# Substitutions in a nanobody directed at a YaaL family protein

The target was a YaaL family protein from a Clostridiaceae bacterium. Its binding site was a largely helical surface of aromatic, aliphatic and charged side chains, together with part of the N-terminal region.

Target sequence: MGAELVKYGPGNSIKPKSVKRPVFRRSRASAALTCEERHIIDAALRAKEEWLEAGINFEQVTDELLVDYYTYRMKACESKYTYFLRLAKTKGLSHYLQV

Starting nanobody (VHH, 119 residues): QVQLQESGGGLVQAGGSLRLSCAASGTIFGALIDGWYRQAPGKQREWVAGIDIVDDPEYADFVKGRFTISRDNAKNTVFLQMNSLKPEDTAVYYCNRVIPWLPSGDQPWGKGTQVTVSS

Computed backbone of the complex, before any changes:
């Protein structure tokens, strides 16, 4: 008897899909991201991809040393992703990450 | 590979409090996305609260101000503090940990813990 899973959006969403998809608008200062803001978003997205790849590899390996390797790899990638995600949230950029 | 076990449910009078726990075991990945869901008889399972990878909590409107989600990463445990309980909070409460590289059908769920709020 399996519990029915609530569908999640991409990223780290854990609630029912939002019925509202507002058009993003920055303050009146700019419609475009600064170089620093774009770098943070790109770094977070790249770190997330590396984390997902390490997790996929972890699920596929059976050798004891490779299990150890991918365990540490996932922890390192998680830390990098967490750092940039936290930085993005501090700067109000969460909408660009589709969290 | 990941197993979740809820605890802390029970019978409580309206206005009372309970604290649910969700202990994770097996392959542990630190601060993932954790959530609490509930299902009352004859109703669909509904999301109650979640905590993301950076410890930011989020709540369904019907529990805001009454429930608090938290996580102790050292103990691999997620908590749901439920205050000001109402009879409509009566349900089986489930925890879930989202492992983003697994398909939705392979996500780990707990077996649930019954919460009953009497008037």
């Amino acid at each position: 008897m399996g519990a029915e899973l609530v569908k999640y959006g991409p990223g780290n969403s854990i609630k029912p899909k939002s019925v509202k998809r507002p058009v993003f608008r920055r303050s009146r200062a700019s419609a475009a991201l600064t170089c620093e803001e774009r770098h943070i978003i790109d770094a977070a997205l790249r770190a997330k991809e590396e984390w997902l790849e390490a997790g996929i590899n972890f699920e596929q390996v059976t050798d004891e040393l490779l299990v150890d390797y991918y365990t540490y790899r996932m922890k390192a990638c998680e830390s990098k992703y967490t750092y940039f995600l936290r930085l993005a949230k501090t700067k109000g950029l969460s909408h660009y990450l589709q969290v | 590979q990941v197993q979740l076990q809820e605890s802390g449910g029970g019978l409580v009078q309206a206005g009372g409090s309970l604290r649910l726990s969700c202990a994770a075991s097996g392959t542990i990945f630190g601060a993932l996305i954790d959530g609490w869901y509930r299902q009352a008889p004859g109703k669909q399972r509904e999301w109650v609260a979640g905590i993301d990878i950076v410890d930011d909590p989020e709540y369904a409107d019907f529990v805001k101000g009454r429930f608090t989600i938290s996580r102790d990463n050292a103990k691999n445990t997620v908590f749901l503090q439920m205050n000001s309980l109402k009879p409509e909070d009566t349900a089986v409460y489930y925890c879930n940990r989202v492992i983003p590289w697994l398909p939705s059908g392979d996500q780990p769920w707990g077996k649930g813990t019954q919460v009953t709020v009497s008037s």

All structures and outcomes were computed predictions, untested by experiment. Residues were numbered sequentially along each chain, without an antibody numbering scheme.

In the starting model, the binder's CDR1 loop lay against target Trp51, Phe58, Met74 and Glu78. CDR2 covered the stretch from target Tyr81 to Lys89, while CDR3 met target Trp51, Leu52 and Glu59. Framework residues touched the target's N-terminal region. Every substitution was made in the binder, and each design was compared with its parent, the best design up to that point.

## 1. p.Leu32Lys and p.Leu102Tyr

The binder was modified through p.Leu32Lys and p.Leu102Tyr, and its predicted affinity held steady. In CDR1, Lys32 exchanged packing against target Trp51 for a salt bridge to target Glu78. In CDR3, Tyr102 kept the contact with target Glu59 and added a hydrogen bond. The binder shifted, losing its packing on target Phe58 and a backbone hydrogen bond to Glu78, which may have offset these gains. The parent was retained.

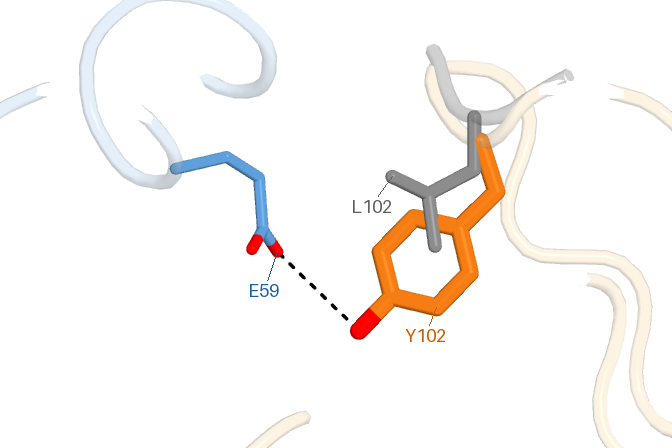
The p.Leu102Tyr site beside target Glu59, with the old side chain in gray, the new one in orange and the target in blue. The close-ups each come from a single predicted structure, whose polar contacts are dashed; only those that persist from model to model count as bonds in the text.

## 2. p.Leu32Ile and p.Ile33Ala

Binding of the variant with p.Leu32Ile and p.Ile33Ala was predicted to be stronger than the parent's. Whereas Leu32 had rested only on target Trp51, Ile32 lay among target Tyr8, Lys48, Trp51 and Tyr81. Ile33 had grazed target Gly11 and Ser13, and the smaller Ala33 settled against Tyr8. Fuller nonpolar packing probably outweighed the contacts lost elsewhere as the binder moved, although neither substitution was tested alone. This design became the parent.

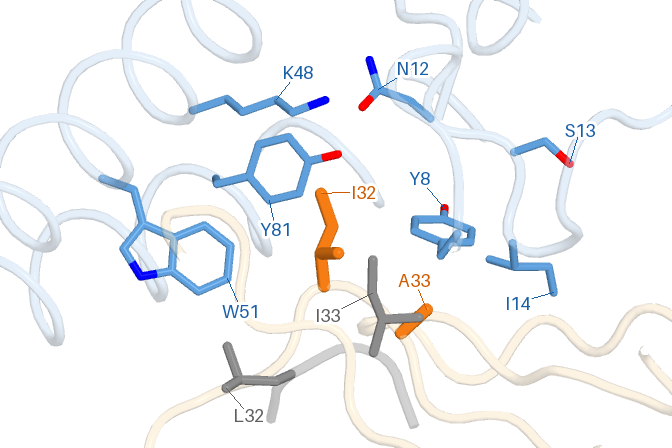
The p.Leu32Ile and p.Ile33Ala sites with target Tyr8, Lys48, Trp51 and Tyr81.

## 3. p.Gly30His and p.Asp56Phe

For predicted binding, p.Gly30His with p.Asp56Phe was detrimental. Gly30 in CDR1 had only brushed target Trp51 and Glu78, whereas His30 packed against Glu78 and hydrogen-bonded to it. In CDR2, Phe56 still touched target Lys89 but could not form the aspartate's salt bridge. In this parent, the lost charge pair may have cost more than the histidine supplied.

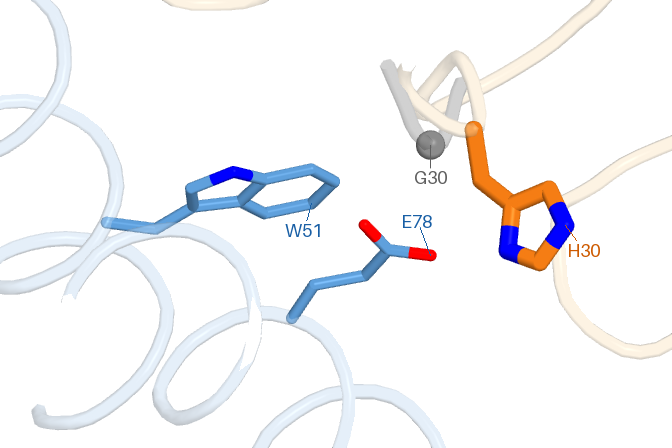
The p.Gly30His site with target Trp51 and Glu78.

## 4. p.Pro57Trp and p.Glu58Gln

The computed effect of p.Pro57Trp and p.Glu58Gln on binding was negative. Neither CDR2 position had previously held a stable contact. Trp57 grazed target Lys15, and Gln58 formed hydrogen bonds with target Ser13, including its backbone. However, the binder moved and its Ile32 lost target Lys48, suggesting that peripheral contacts came at the expense of the fit against the helices.

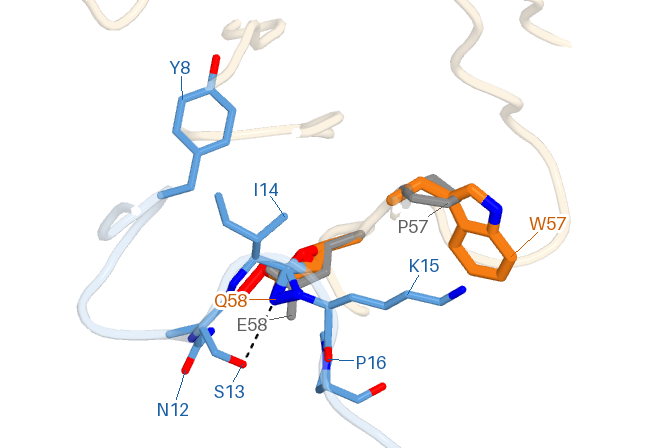
The p.Pro57Trp and p.Glu58Gln sites near target Ser13 and Lys15, with the parent laid onto the new pose.

## 5. p.Gly30Ala and p.Asp52Glu

The variant with p.Gly30Ala and p.Asp52Glu showed reduced predicted binding. It could not be placed reliably on the target, so its contacts were unknown. In the parent, Gly30 lay near target Trp51 and Glu78, and Asp52 in CDR2 formed a salt bridge with target Lys89. Glutamate preserved the charge, but its extra length may have suited that pairing poorly.

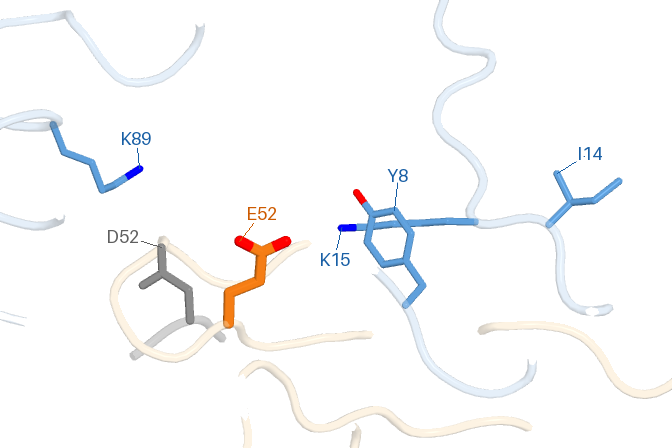
The p.Asp52Glu site with target Tyr8, Ile14, Lys15 and Lys89.

## 6. p.Ile32Phe, p.Asp52Glu and p.Pro100Ser

With p.Ile32Phe, p.Asp52Glu and p.Pro100Ser, the binder was predicted to associate far less readily than the parent. No dependable binding geometry emerged. The substitutions put a bulky ring at Ile32's site beside target Trp51 and Tyr81, lengthened a partner of target Lys89, and placed a small polar residue where Pro100 in CDR3 had met target Trp51 and Leu52. Any of these could have contributed.

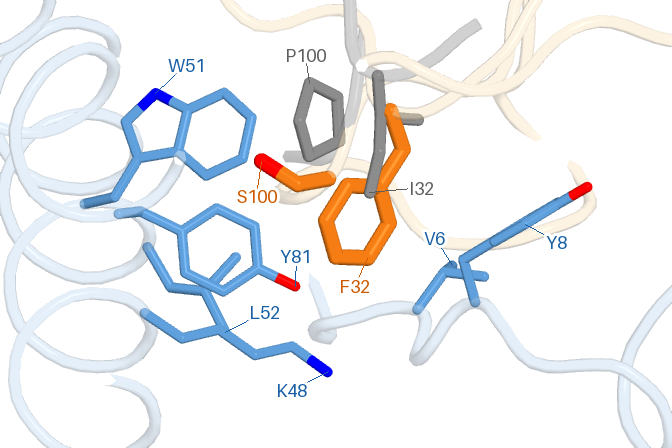
The p.Ile32Phe and p.Pro100Ser sites with target Lys48, Trp51, Leu52 and Tyr81.

## 7. p.Asp56Leu and p.Ser104His

When the binder received p.Asp56Leu and p.Ser104His, its predicted affinity fell. Leucine removed a charge that had paired with target Lys89, while histidine enlarged a CDR3 residue that had no lasting target contact. The variant's placement was uncertain, so no new contacts could explain the decline.

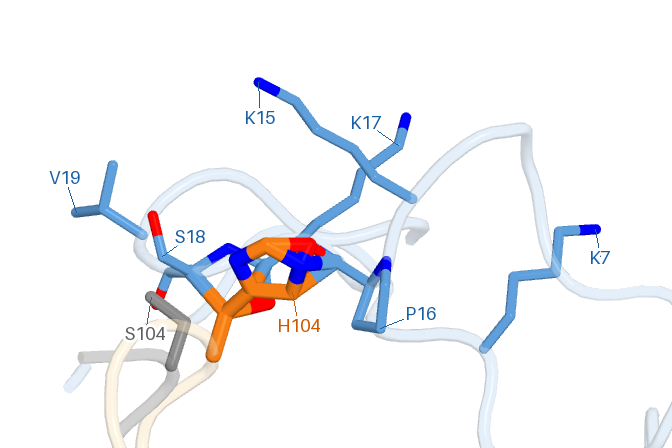
The p.Ser104His site with target Lys7 and Lys15 through Val19.

## 8. p.Asp56Phe and p.Pro100Leu

Modelled binding of the variant with p.Asp56Phe and p.Pro100Leu was on par with the parent's. Leu100 preserved proline's contacts with target Trp51 and Leu52 and also reached target Lys48. Phe56 again lay against target Lys89 without a salt bridge. Added packing plausibly balanced the lost charge pair, and the parent was kept.

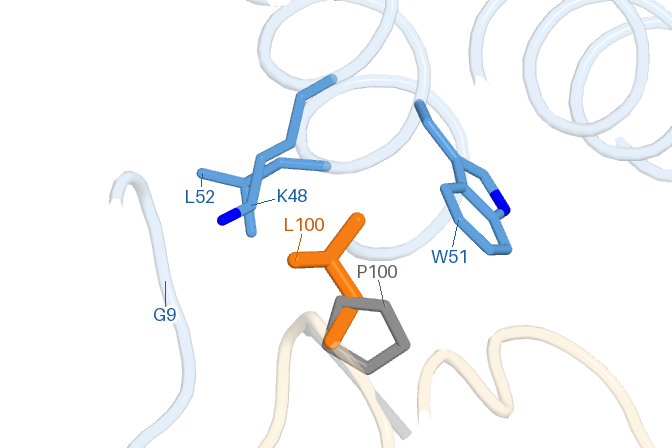
The p.Pro100Leu site with target Gly9, Lys48, Trp51 and Leu52.

## 9. p.Gly30Pro, p.Val98Asn and p.Pro100Leu

As far as predicted binding went, p.Gly30Pro, p.Val98Asn and p.Pro100Leu were together neutral. Pro30 packed more fully than glycine against target Trp51 and Glu78, and Leu100 again reached target Lys48. In CDR3, Asn98 gave up valine's contact with target Tyr8 and found no replacement. Gains and losses appeared to cancel, leaving the parent in place.

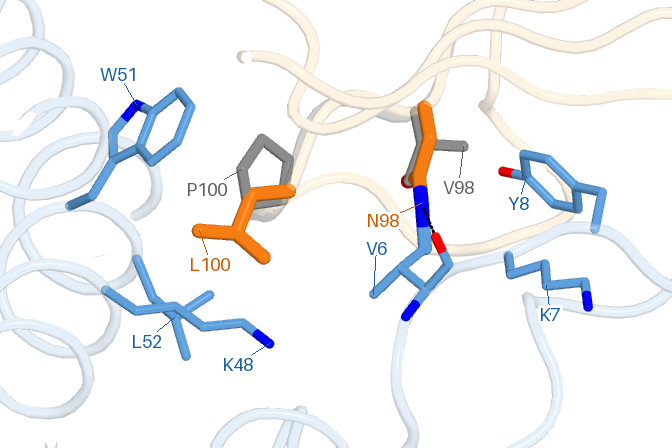
The p.Val98Asn and p.Pro100Leu sites with target Tyr8, Lys48, Trp51 and Leu52.

## 10. p.Gly30Pro, p.Ile32Leu and p.Ala33Tyr

The joint effect of p.Gly30Pro, p.Ile32Leu and p.Ala33Tyr on modelled binding was negative. Pro30 touched target Glu78, but Leu32 retained only target Trp51 and Tyr81, losing Tyr8 and Lys48. Tyr33 also lost alanine's contact with target Tyr8. As in design 2, a β-branched isoleucine followed by a small residue seemed to fit this surface better.

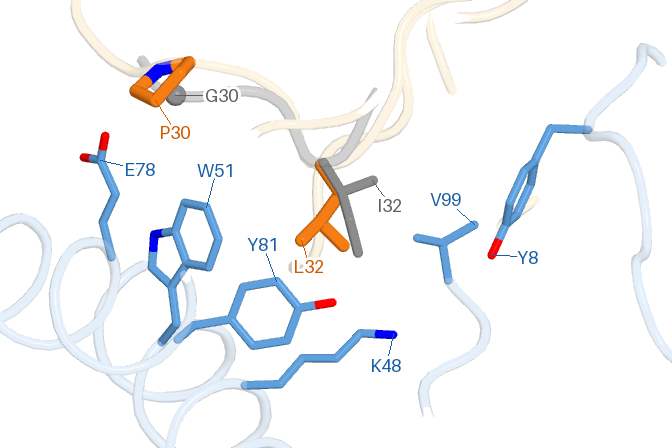
The p.Gly30Pro and p.Ile32Leu sites with target Tyr8, Lys48, Trp51, Glu78 and Tyr81.

## 11. p.Val54Ala and p.Val98Asn

The variant with p.Val54Ala and p.Val98Asn showed essentially unchanged predicted binding. The shorter Ala54 in CDR2 kept target Leu85 and Lys89 but released target Arg86, which formed a salt bridge with binder Asp55. That pairing may have compensated for the packing lost here and between position 98 and target Tyr8. The parent was retained.

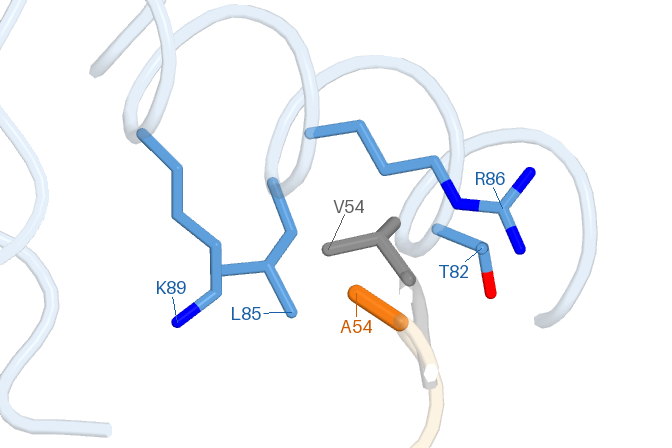
The p.Val54Ala site with target Thr82, Leu85, Arg86 and Lys89.

## 12. p.Ile51Arg and p.Leu102Val

Carrying p.Ile51Arg and p.Leu102Val, the binder was expected to associate far less readily than the parent. Binder Ile51 in CDR2 had made no consistent target contact, and Leu102 had only skimmed target Glu59. Those contacts did not explain the loss, and the variant had no reliable pose. One possibility was that arginine disturbed the nanobody's own packing beneath CDR2.

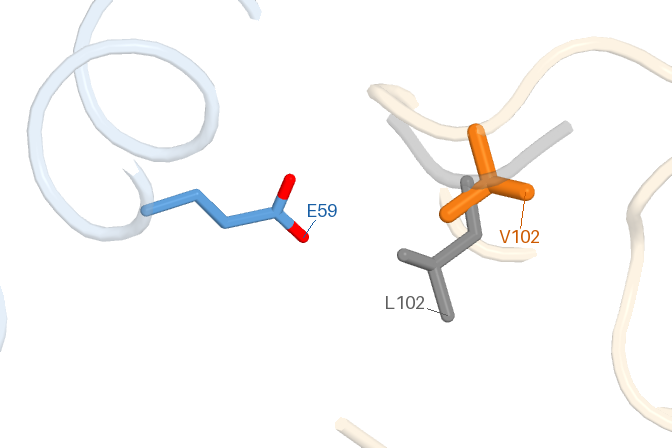
The p.Leu102Val site with target Glu59.

## 13. p.Gly30His and p.Pro100Leu

The binder was altered through p.Gly30His and p.Pro100Leu, and its predicted affinity rose. His30 replaced glycine's glancing contact with packing and a hydrogen bond to target Glu78. Leu100 added target Lys48 to the contacts with Trp51 and Leu52, and binder Val54 gained target Thr82. Each substitution had earlier been paired with p.Asp56Phe without net benefit, whereas here both added contacts while the Asp56 salt bridge remained. This design became the parent.

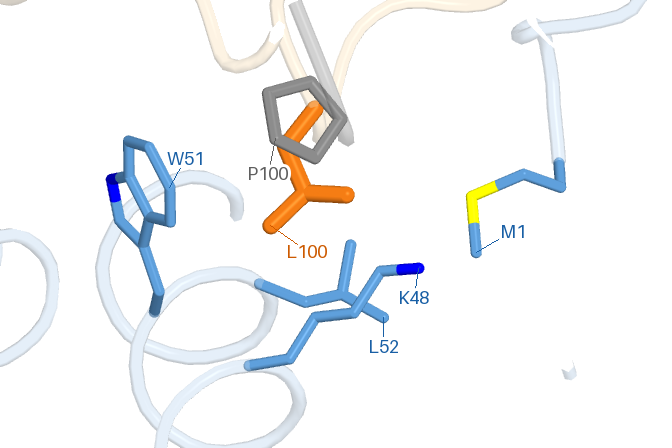
The p.Pro100Leu site with target Met1, Lys48, Trp51 and Leu52.

## 14. p.Phe29Ser, p.Asp56Ala and p.Leu100Phe

Computed binding of the variant with p.Phe29Ser, p.Asp56Ala and p.Leu100Phe was far weaker than the parent's. Serine removed the CDR1 ring that had rested on target Phe58 and Met74, and alanine removed a salt bridge to target Lys89. Phenylalanine may also have crowded the space beside target Trp51 and Leu52. The modelled complex was too uncertain to distinguish these explanations.

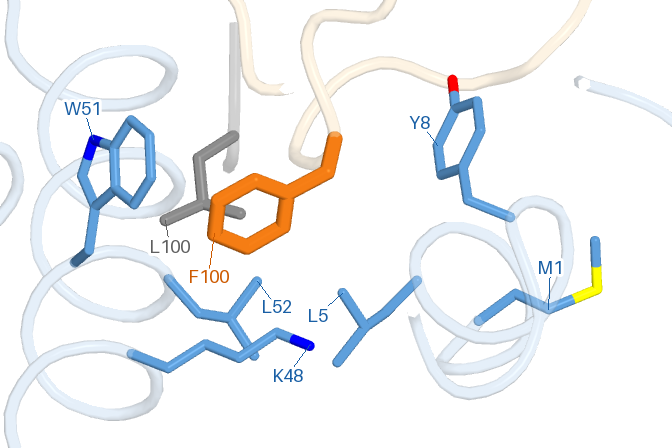
The p.Leu100Phe site with target Leu5, Tyr8, Lys48, Trp51 and Leu52.

## 15. p.Ile51Trp and p.Pro103Leu

For predicted binding, p.Ile51Trp with p.Pro103Leu was strongly detrimental. Neither original residue had steadily touched the target, and the variant could not be positioned with confidence, so contacts offered no explanation. This second large loss involving binder Ile51 suggested a structural role, although removing proline could also have loosened CDR3.

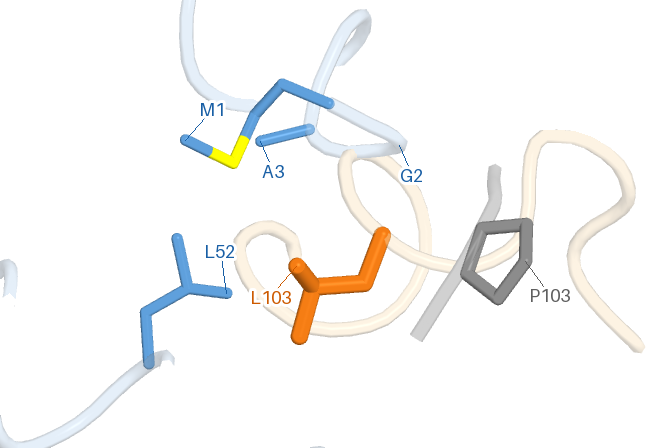
The p.Pro103Leu site near target Met1, Gly2, Ala3 and Leu52, with the variant laid onto the parent's pose.

## 16. p.Val54Ala, p.Asp56Phe and p.Val98Asn

The predicted effect of p.Val54Ala, p.Asp56Phe and p.Val98Asn on binding was positive. Ala54 kept target Leu85 and Arg86 while giving up Thr82 and Lys89. Phe56 lost the salt bridge but lay against both target Arg86 and Lys89, whose long side chains can accommodate an aromatic ring. Asn98 hydrogen-bonded to the backbone of target Gly11, whereas this parent's Val98 had no stable partner.

As the binder shifted, its Asp52 gained target Leu85 and its Ile53 gained target Thr82. The smaller residue at 54 may have let CDR2 settle around the new ring. All three substitutions had appeared in designs that brought no improvement, so their value seemed to depend on context. This design became the parent.

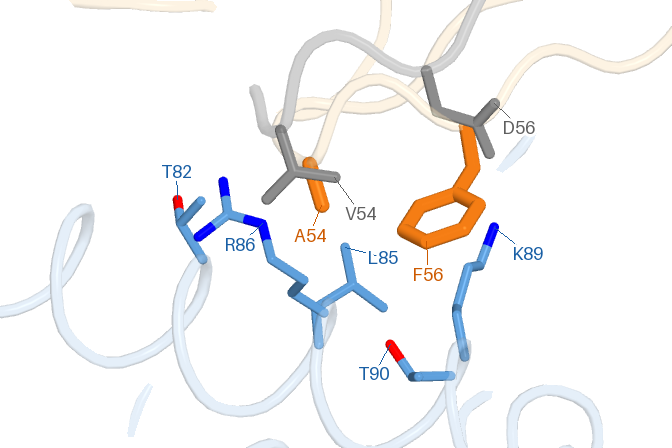
The p.Val54Ala and p.Asp56Phe sites with target Thr82, Leu85, Arg86, Lys89 and Thr90.

## 17. p.Asp34Asn and p.Leu102Asn

The variant with p.Asp34Asn and p.Leu102Asn showed greatly reduced predicted binding. Asp34 in CDR1 had lacked a persistent target contact, and Leu102 had lightly touched target Glu59. No trustworthy pose was obtained, and the contacts left the loss unexplained. Either residue might have helped to maintain the shape of its loop.

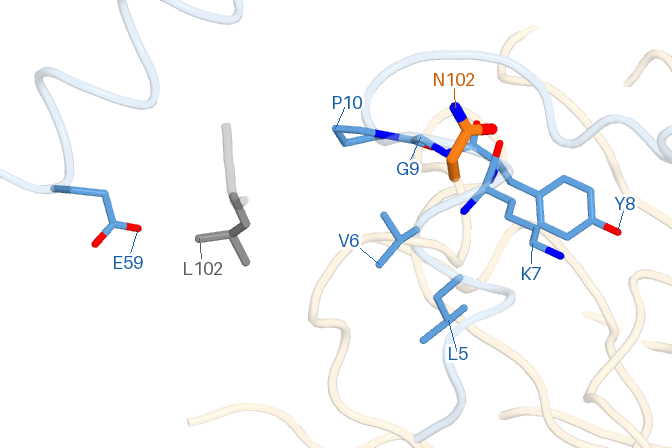
The p.Leu102Asn site near target Leu5 through Pro10 and Glu59, with the variant laid onto the parent's pose.

## 18. p.Ala31Gly and p.Ser104Pro

With p.Ala31Gly and p.Ser104Pro, the binder was predicted to associate more readily than the parent. The contacts did not account for this: position 31 still only grazed target Trp51, position 104 still had no steady partner, and binder Trp47 lost target Pro16 as the pose shifted. Glycine may have eased the CDR1 backbone, or proline may have stiffened CDR3. Both substitutions were kept.

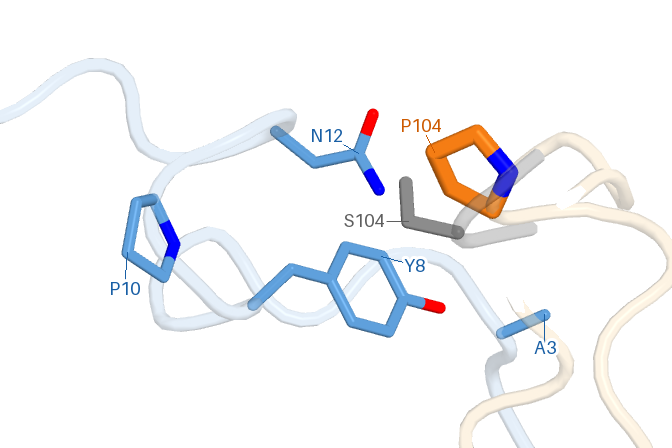
The p.Ser104Pro site with target Ala3, Tyr8, Pro10 and Asn12.

## Final design and target preferences

Design 18 was the best overall, with a confidently modelled interface and far better predicted binding than the starting nanobody. It carried p.Gly30His, p.Ala31Gly, p.Leu32Ile, p.Ile33Ala, p.Val54Ala, p.Asp56Phe, p.Val98Asn, p.Pro100Leu and p.Ser104Pro.

Final sequence: QVQLQESGGGLVQAGGSLRLSCAASGTIFHGIADGWYRQAPGKQREWVAGIDIADFPEYADFVKGRFTISRDNAKNTVFLQMNSLKPEDTAVYYCNRNILWLPPGDQPWGKGTQVTVSS

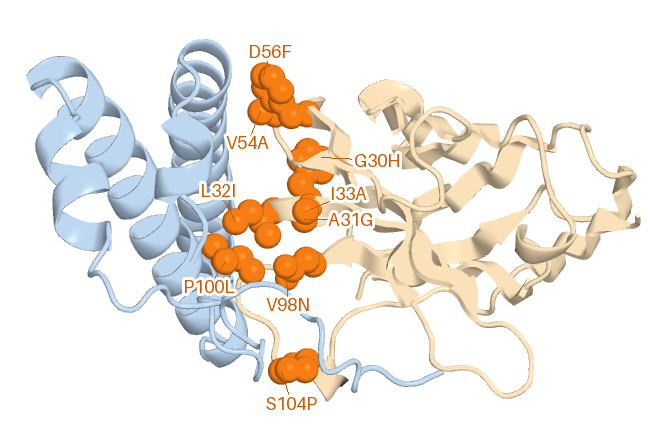
The final complex, with the target in pale blue, the binder in pale orange and side chains differing from the start as orange spheres.

The predictions favored nonpolar packing around target Trp51, supplied by the aliphatic binder residues Ile32, Ile53 and Leu100 and the ring of Trp101. Trp101, which was never varied, also hydrogen-bonded to target Glu59. Nearby, the favored binder offered an aromatic Phe29 to target Phe58 and Met74, and a hydrogen-bonding His30 to target Glu78. At the basic end of the site, it kept the short acidic Asp52 paired with target Lys89, and combined a small Ala54 with an aromatic Phe56 across target Leu85, Arg86 and Lys89. Small residues at binder positions 31 and 33, with Asn98 and Pro104, completed the set.

The predictions disfavored designs that lengthened binder Asp52, placed aromatic bulk at 32, 33 or 100, or put serine at 29 or 100. Removing Asp56 accompanied a gain only alongside Ala54 and Asn98. Designs that replaced Ile51, Asp34 or Pro103, or shortened Leu102, also fared poorly despite little direct target contact at those positions. Because substitutions were always made in groups, these preferences applied most securely to the combinations tested.